Researcher: The target is a DUF3572 domain-containing protein from Martelella: MQNFADPSENPSREHALAVEILVWLSGEPELLNRFSALTGINIGELRALSQSPGFESAMIGFIAGHEPTLMAFCHDCKVKPETVSHAWQKLEYGGQVD

The starting antibody Fv is: VH: QVQLQESGPGLVKPSETLSLTCTVSGFSLSDSAVHWVRQAPGKGLEWLGVIILLQPLGYNTPFTSRLTISVDTSKNQFSLKLSSVTAADTAVYYCARSSSTYLSHWGQGTLVTVSS VL: EIVLTQSPDFQSVTPKEKVTITCRASQSVGFRLHWYQQKPDQSPKLLIKHADDLVSGIPSRFSGSGSGTDFTLTINSLEAEDAATYYCQQFSLLKMTFGQGTKLEIK

The two are predicted to dock like this:
């Protein structure tokens, strides 16, 4: 990836990753059930979630919080695991990570 | 064996509403992302919108005031309604299923002509 | 909106030659760039996913490369059956866009 922009100055990067996770999860019914169980978010609430400030944290946190799920996502979607972990650290620490 | 099939009238009069249905088999709409895409004669592909997990989560910006996409799970169908059509809406309309961010399965398409 | 610009719009090619088609995105899409082939009166057919992953059943003469904003589809030894229109596509930010298409014809 040839993106040299400061991650804190490109907030759409985390949003794009969150959308990619959502689309991936849509074809993963077992993982989607686990997402709902862990977060309390019903499938019918996904539109509201996608427009809310908690969307990126919900999607990226779910993937980052379970290594087998992280590795499956990264394999299927051609994403480096460190891209996910950096995005999650940024969301937890308010953009202090590279 | 995933399949998608478009259906609806081939001719629609100007100013009326274009209505199409996509019938799916081999997968559940409740566990999927499905799209409408169109192609005017001799032109390129134009995305219209997506339903993810039974919810219309995205629409192409020029169509937001005229386009509604919806789902009927009891019939394994999702639908398109495009209001106030003109000759510019003449196109082959495709339904498609995405995996990740690519369109893995396409219907065969249905031509809709807008003409008086 | 992420605009995808393909080059060339049209190319007439001799069989067995190498063909290169490019797609440039107006913003980075990472590896989320996919290629389709469409023959006349047919639905598009997925060729390559995630920039360089050849889809099962697609001939090995097709390959893809690139990331970020600059992507390439290559046909290493063109066959007559490869005459078609080729599209690149991305889906980010809940909006999908296609390149304008590249039409290949056989001389």
């Amino acid at each position: 990836m040839q993106n040299f922009a400061d991650p804190s100055e490109n907030p759409s990067r985390e949003h794009a990753l969150a959308v990619e996770i959502l689309v991936w999860l849509s074809g993963e019914p077992e993982l989607l059930n686990r997402f709902s169980a862990l977060t309390g978010i019903n499938i019918g609430e996904l539109r509201a979630l996608s427009q809310s400030p908690g969307f990126e944290s919900a999607m990226i946190g779910f993937i980052a919080g379970h290594e087998p799920t992280l590795m499956a996502f990264c394999h299927d979607c051609k994403v480096k695991p460190e891209t996910v972990s950096h995005a999650w650290q940024k969301l937890e620490y308010g953009g202090q990570v590279d | 064996q995933v399949q998608l099939q478009e259906s609806g009238p081939g001719l629609v009069k100007p100013s009326e509403t274009l209505s199409l249905t996509c019938t799916v088999s081999g997968f559940s709409l409740s566990d999927s992302a499905v799209h409408w895409v169109r192609q005017a004669p001799g032109k390129g592909l134009e995305w219209l919108g997506v339903i993810i997990l039974l919810q219309p989560l995205g629409y192409n910006t020029p169509f937001t005031s005229r386009l509604t996409i919806s789902v009927d799970t009891s019939k394994n169908q999702f639908s398109l309604k495009l209001s106030s059509v003109t000759a510019a809406d003449t196109a082959v309309y495709y339904c498609a299923r995405s995996s990740s961010t690519y369109l893995s399965h396409w219907g065969q398409g249905t031509l809709v002509t807008v003409s008086s | 909106e992420i605009v995808l610009t393909q080059s060339p719009d049209f190319q007439s090619v001799t069989p067995k030659e190498k063909v290169t088609i490019t797609c440039r995105a107006s913003q980075s899409v990472g590896f989320r760039l996919h290629w389709y082939q469409q023959k006349p009166d047919q639905s598009p057919k997925l060729l390559i996913k995630h920039a360089d992953d050849l889809v099962s059943g697609i001939p090995s003469r097709f390959s893809g490369s690139g990331s970020g904003t600059d992507f390439t589809l290559t046909i290493n030894s063109l066959e007559a059956e490869d005459a078609a229109t080729y599209y690149c596509q991305q889906f980010s930010l809940l909006k999908m866009t296609f390149g304008q298409g590249t039409k290949l014809e056989i001389k």

How does it sit?

Modeller: Every structure and outcome here is computed, not measured. Numbering is sequential along each chain. Heavy CDR-H1 meets target Ser26 and Pro29, while CDR-H2 lies against the helix spanning target Ile43 to Arg47. Light-chain loops cover target Val19, Glu20, Val23 and Lys78. The best design so far serves as the template.

Researcher: Heavy Ser99, in CDR-H3, has no steady contact. Is the predicted effect of Ser99→Arg on affinity positive, negative, or null?

Modeller: Null. Arginine finds no lasting partner either.

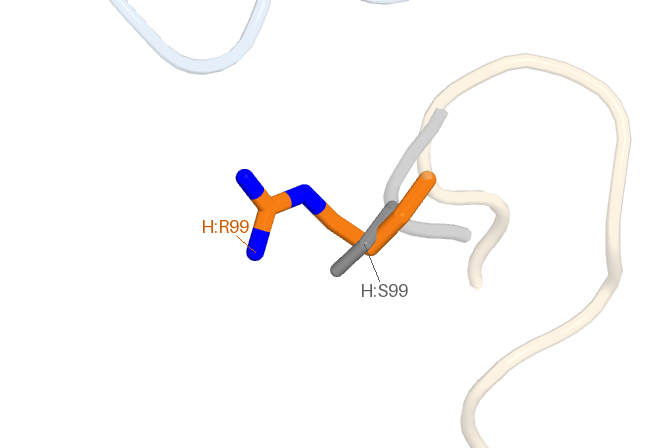
Heavy Ser99→Arg, old side chain gray and new orange, with no target residue (blue in other close-ups) near enough to draw. Throughout, dashed lines are the polar contacts of just the one model drawn; the text goes by what most predictions agree on, which may be fewer bonds.

Researcher: Heavy Gln55, in CDR-H2, hydrogen-bonds to target Ile43's backbone and touches Gly44. Label Gln55→Phe as gain, loss, or neutral.

Modeller: A large predicted loss, with no reliable pose. Phenylalanine's ring cannot supply that bond, which may contribute.

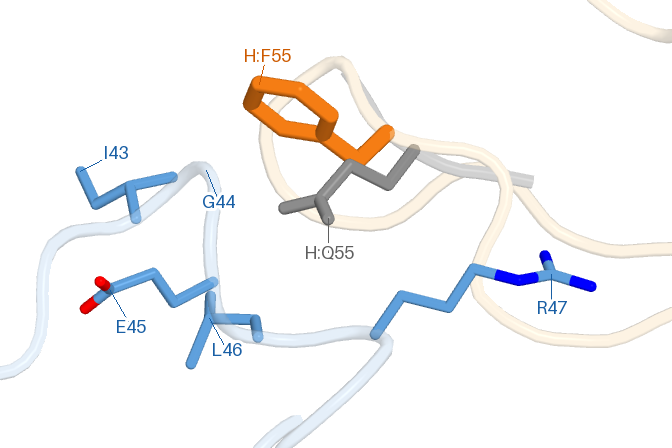
Heavy Gln55→Phe beside target Ile43 through Arg47.

Researcher: Heavy Ser32 shares a backbone hydrogen bond with target Ser26, and heavy Thr101 grazes target Glu20. Good or bad for binding: Ser32→His + Thr101→Asn?

Modeller: Very bad, as predicted. The binder's placement becomes uncertain, and neither substitution can be blamed alone.

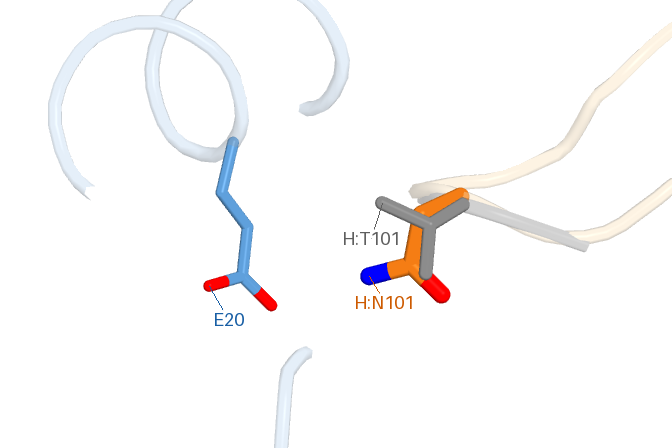
Heavy Thr101→Asn, overlaid on the earlier pose, near target Glu20.

Researcher: Light Ser28, in CDR-L1, lacks a stable contact. Would Ser28→Arg help or hurt?

Modeller: It is predicted to hurt. The pose changes, but arginine gains no steady partner, so contacts leave this unexplained.

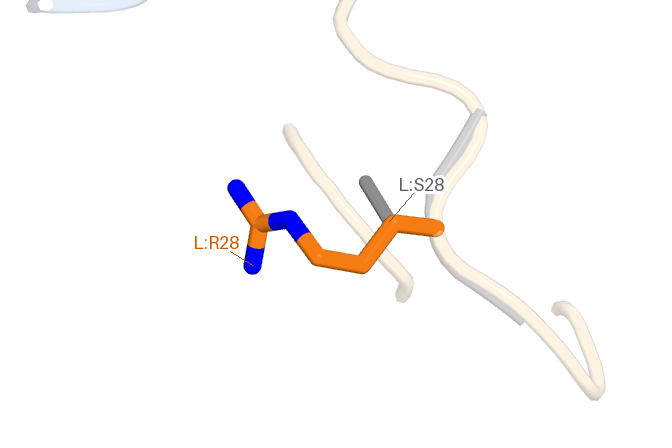
Light Ser28→Arg, with the old binder overlaid on the new pose.

Researcher: Heavy Ser32 and Gln55 both bond to target backbone. Does Ser32→Ala + Gln55→Leu improve binding, or is it a liability?

Modeller: It's a severe predicted liability, leaving no dependable pose. Alanine can still bond through its backbone, so I suspect losing glutamine's amide, though that isn't isolated.

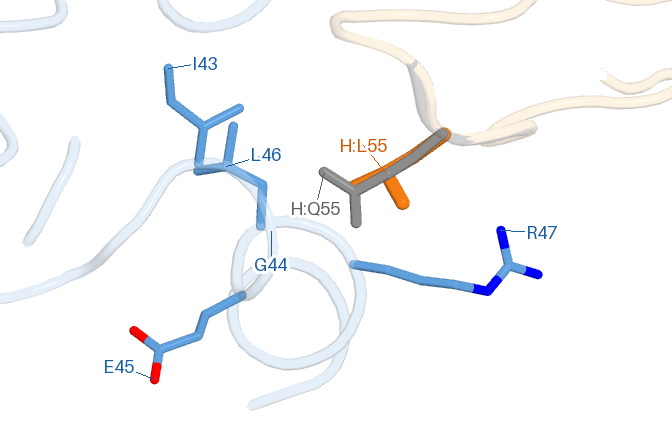
Heavy Gln55→Leu beside target Ile43 through Arg47.

Researcher: Light Phe31, in CDR-L1, rests against target Lys78. Does the Phe31→Pro candidate bind more tightly than the template?

Modeller: No, predicted binding is essentially unchanged. The contact disappears, suggesting it is dispensable.

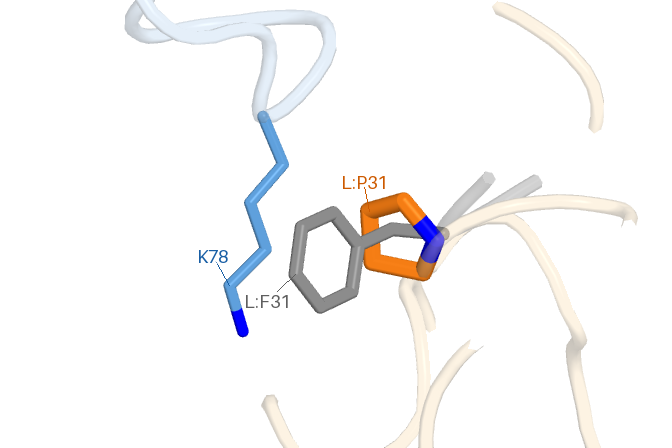
Light Phe31→Pro near target Lys78.

Researcher: Back to heavy Gln55, by target Ile43 and Gly44. Is the effect of Gln55→Tyr positive, negative, or null?

Modeller: Strongly negative for predicted affinity, with no trustworthy pose. A hydroxyl on a rigid ring apparently cannot replace a slender, flexible amide.

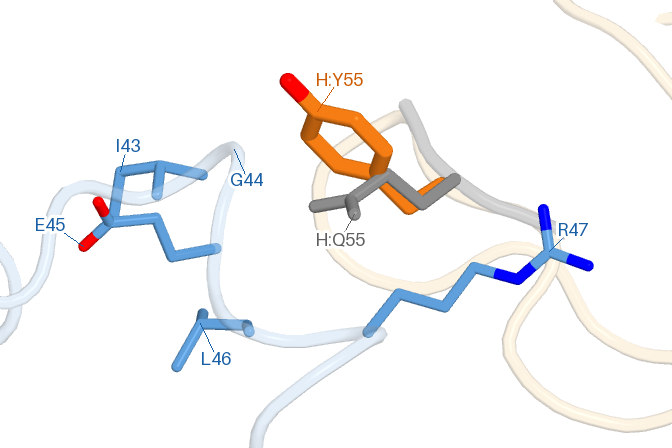
Heavy Gln55→Tyr beside target Ile43 through Arg47.

Researcher: Heavy Ala33 brushes target Ser26, and light Asp52 forms a salt bridge with target Lys78. Is Ala33→Gln + Asp52→Trp a gain, a loss, or neutral?

Modeller: A large predicted loss, without a settled pose. Crowding near target Ser26 or removing the charge pair could be responsible.

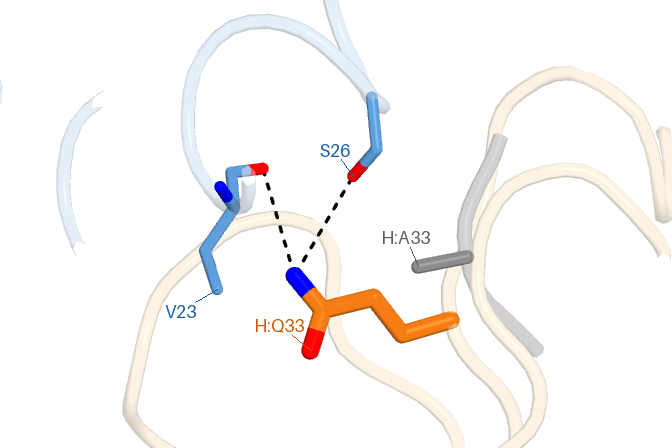
Heavy Ala33→Gln near target Val23 and Ser26.

Researcher: Heavy Leu57, in CDR-H2, leans on target Arg47. Good or bad for binding: Leu57→Phe?

Modeller: Good, by prediction, and this becomes the template. Phenylalanine reaches target Leu22, Leu46 and Ser50 as well as Arg47, probably filling a partly hydrophobic patch better. Heavy Gln55 gains contact with target Arg47, while heavy Leu53 leaves target Leu46.

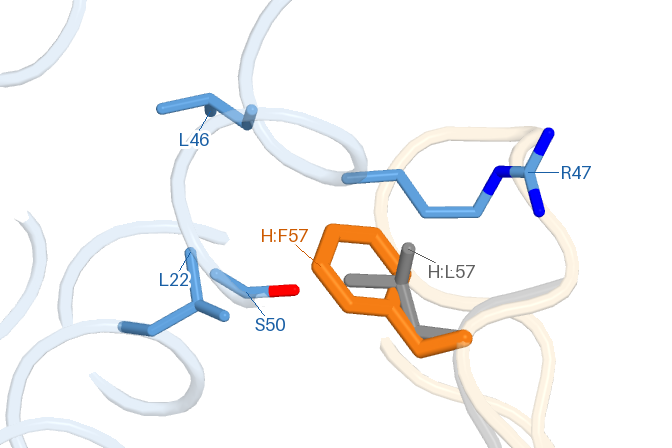
Heavy Leu57→Phe among target Leu22, Leu46, Arg47 and Ser50.

Researcher: Heavy Ser100 and light His50 both hydrogen-bond to target Glu20. The histidine also bonds to target Cys77's backbone and touches Lys78. Would Ser100→Trp + His50→Lys help or hurt?

Modeller: Hurt badly, the prediction says. Tryptophan meets target Trp24 and Cys77, and the new lysine bonds to target Asp76 and Lys78. Both Glu20 bonds go, as does heavy Ser32's backbone bond. Excess bulk, or positive charge beside target Lys78, might explain it.

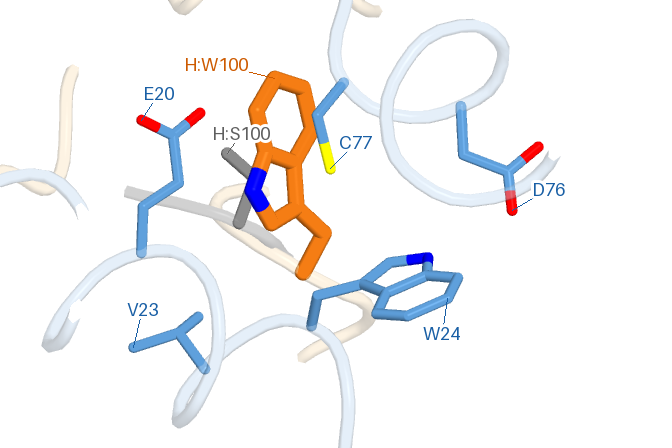
Heavy Ser100→Trp near target Glu20, Trp24 and Cys77.

Researcher: Light Phe91, in CDR-L3, now only skims target Val19 and Val23. Does Phe91→Leu improve binding, or is it a liability?

Modeller: It's a major predicted liability, and no convincing pose emerges. Such faint contacts don't explain that; perhaps the ring supports the binder's own loops.

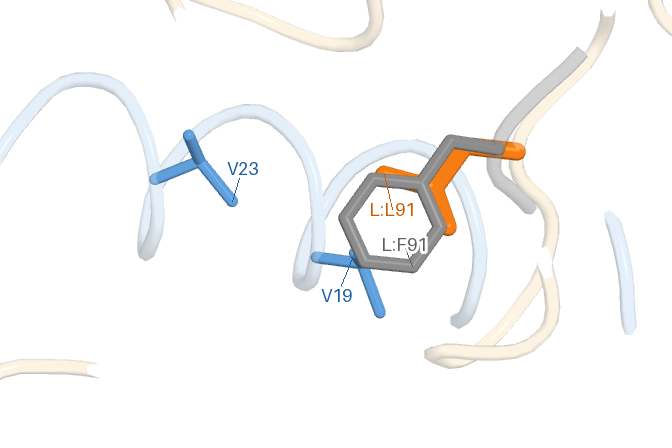
Light Phe91→Leu, overlaid on the earlier pose, near target Val19 and Val23.

Researcher: Heavy Ser98, in CDR-H3, just reaches target Val23. Does the Ser98→Trp candidate bind more tightly than the template?

Modeller: No, predicted binding is far weaker. Tryptophan contacts target Ser26 and Gly27 in a different pose, suggesting the original lacks room for it.

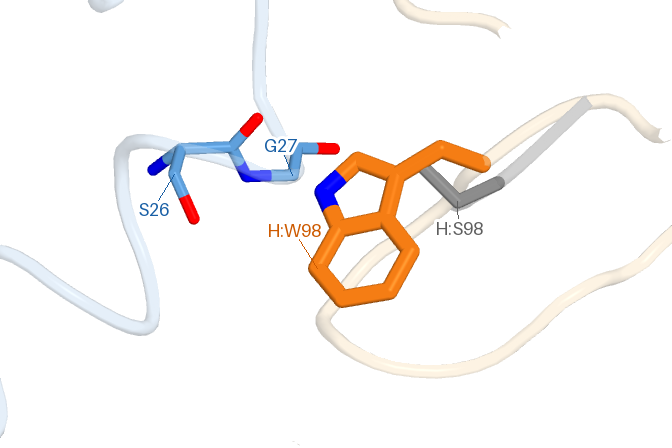
Heavy Ser98→Trp near target Ser26 and Gly27, with the old binder overlaid on the new pose.

Researcher: Heavy Pro56, in CDR-H2, now makes only glancing contact with target Arg47. Is Pro56→Trp positive, negative, or null for affinity?

Modeller: Strongly negative, as modelled. Tryptophan reaches target Phe4, Val19, Leu22, Ser50 and Phe55, but the pose shifts and CDR-H1 loses contacts with target Ser26 and Pro29. The added packing seemingly cannot repay that displacement.

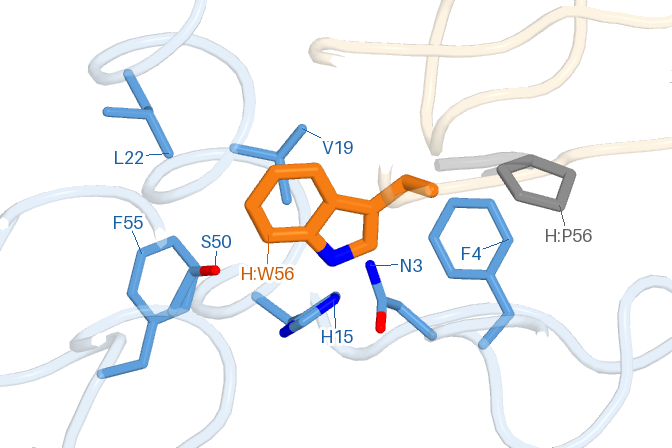
Heavy Pro56→Trp near target Phe4, Leu22 and Phe55, with the old binder overlaid on the new pose.

Researcher: Heavy Asp31, in CDR-H1, sits against target Pro29. Label Asp31→Ile as gain, loss, or neutral.

Modeller: Neutral for predicted binding, so the template stays. Isoleucine keeps target Pro29 and adds Gly27, perhaps offset by heavy Ile52 leaving target Leu22.

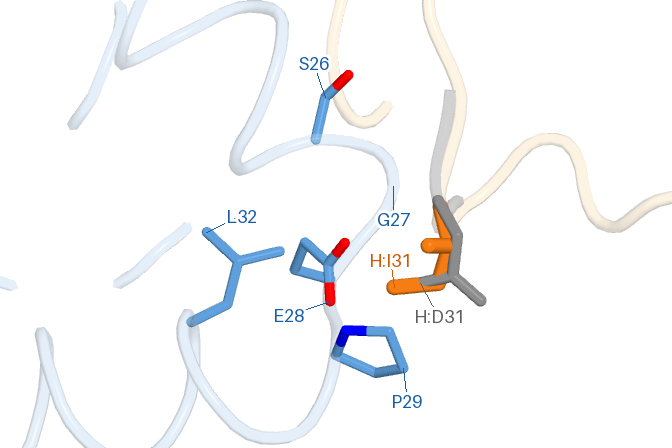
Heavy Asp31→Ile near target Gly27 and Pro29.

Researcher: Heavy Ser100 bonds to target Glu20, and light Leu93, in CDR-L3, touches target Ser12 and His15. Good or bad: Ser100→Ile + Leu93→Thr?

Modeller: Good for predicted binding, and both enter the template. Isoleucine nestles against target Trp24, Asp76 and Cys77, and threonine against target Ser8 and Pro11. Light Glu1 and Gln27 gain bonds to that target loop's backbone, although the heavy chain loses bonds to target Glu20 and Ser26. Hydrophobic packing, the loop contacts, or both could account for the gain.

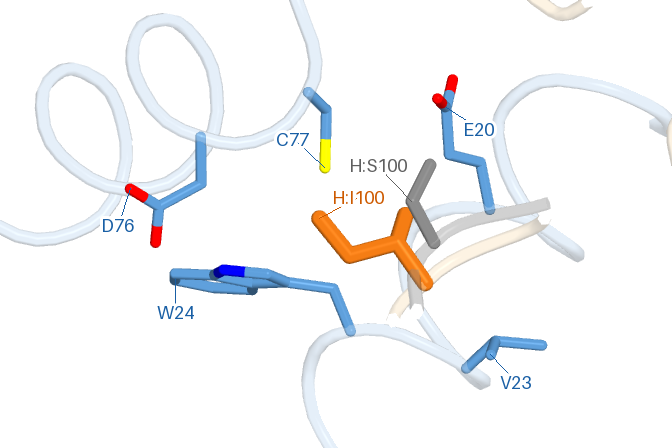
Heavy Ser100→Ile near target Trp24, Asp76 and Cys77.

Researcher: Heavy Asp31 still touches target Pro29. Would Asp31→Ser help or hurt?

Modeller: Neither, really, in the prediction. Serine keeps that contact, and heavy Ser32 regains its backbone bond while light Gln27 loses its bond. Charge seems unimportant here, and the template stays.

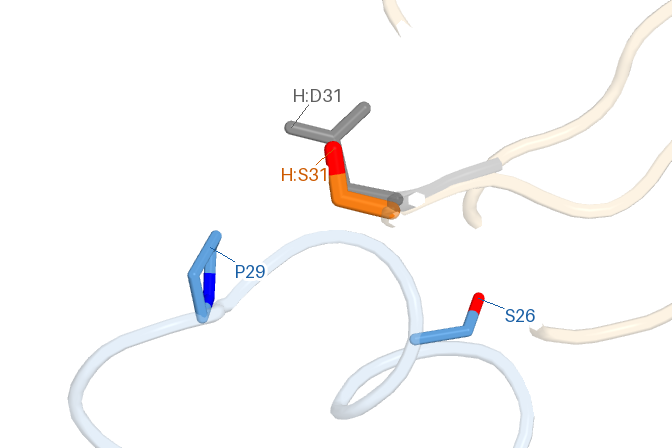
Heavy Asp31→Ser near target Ser26 and Pro29.

Researcher: Heavy Ile100 contacts target Trp24, Asp76 and Cys77, while light Asp52 pairs with target Lys78. Does Ile100→Phe + Asp52→Trp improve binding, or is it a liability?

Modeller: It's a predicted liability. Phenylalanine keeps isoleucine's partners, but tryptophan holds nothing steadily, and light Phe31 and His50 each lose an interaction with target Lys78. The missing salt bridge is the likelier cause, though it isn't tested alone.

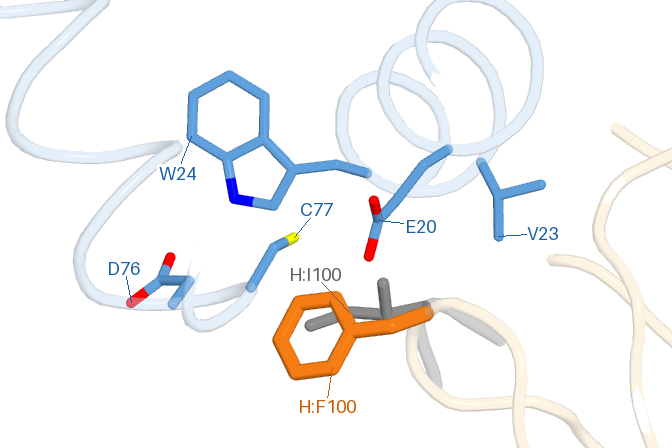
Heavy Ile100→Phe near target Trp24, Asp76 and Cys77.

Researcher: Heavy Phe57 lies among target Leu22, Leu46, Arg47 and Ser50. Does the Phe57→Tyr candidate bind more tightly than the template?

Modeller: No, computed binding is about the same. Tyrosine keeps that packing and bonds to target Arg47's backbone, while heavy Gln55 loses its bonds to target Ile43 and Arg47. The changes may cancel, which suggests those bonds aren't glutamine's whole contribution.

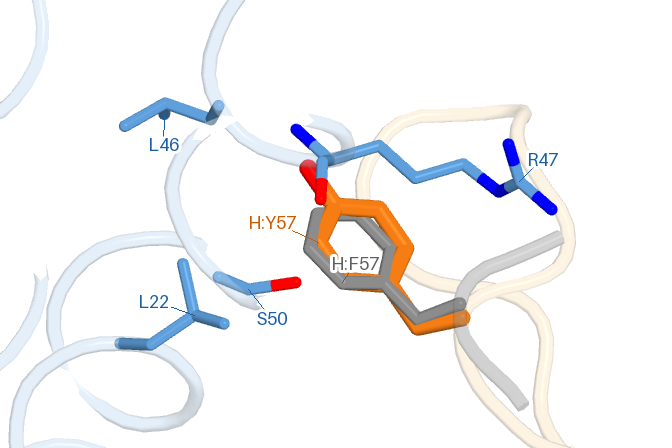
Heavy Phe57→Tyr among target Leu22, Leu46, Arg47 and Ser50.

Researcher: Which design is best overall?

Modeller: Heavy Leu57→Phe + heavy Ser100→Ile + light Leu93→Thr, predicted to bind far better than the start, with a confidently modelled interface: VH: QVQLQESGPGLVKPSETLSLTCTVSGFSLSDSAVHWVRQAPGKGLEWLGVIILLQPFGYNTPFTSRLTISVDTSKNQFSLKLSSVTAADTAVYYCARSSITYLSHWGQGTLVTVSS VL: EIVLTQSPDFQSVTPKEKVTITCRASQSVGFRLHWYQQKPDQSPKLLIKHADDLVSGIPSRFSGSGSGTDFTLTINSLEAEDAATYYCQQFSTLKMTFGQGTKLEIK

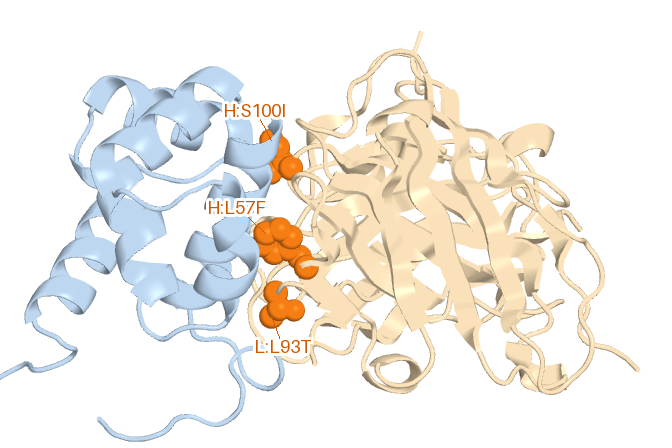
The final complex, target pale blue and binder pale orange, with side chains changed from the start as orange spheres.

Researcher: What does this target want from a binder?

Modeller: The predictions favor an aromatic ring at heavy 57, against target Leu22, Leu46 and Arg47, with glutamine kept at heavy 55 beside the helix backbone. As a pair, they favor isoleucine at heavy 100 by target Trp24 and threonine at light 93 by target Ser8 and Pro11. Light Phe91 is worth keeping, and probably light Asp52 opposite target Lys78. Light Arg32 pairs with target Glu20, though it goes untested. Heavy 31, heavy 99 and light 31 tolerate the substitutions tried.

They disfavor aromatics at heavy 55, tryptophan at heavy 56 or 98, and arginine at light 28. Extra packing appears to be a poor trade when it pushes the binder out of its pose.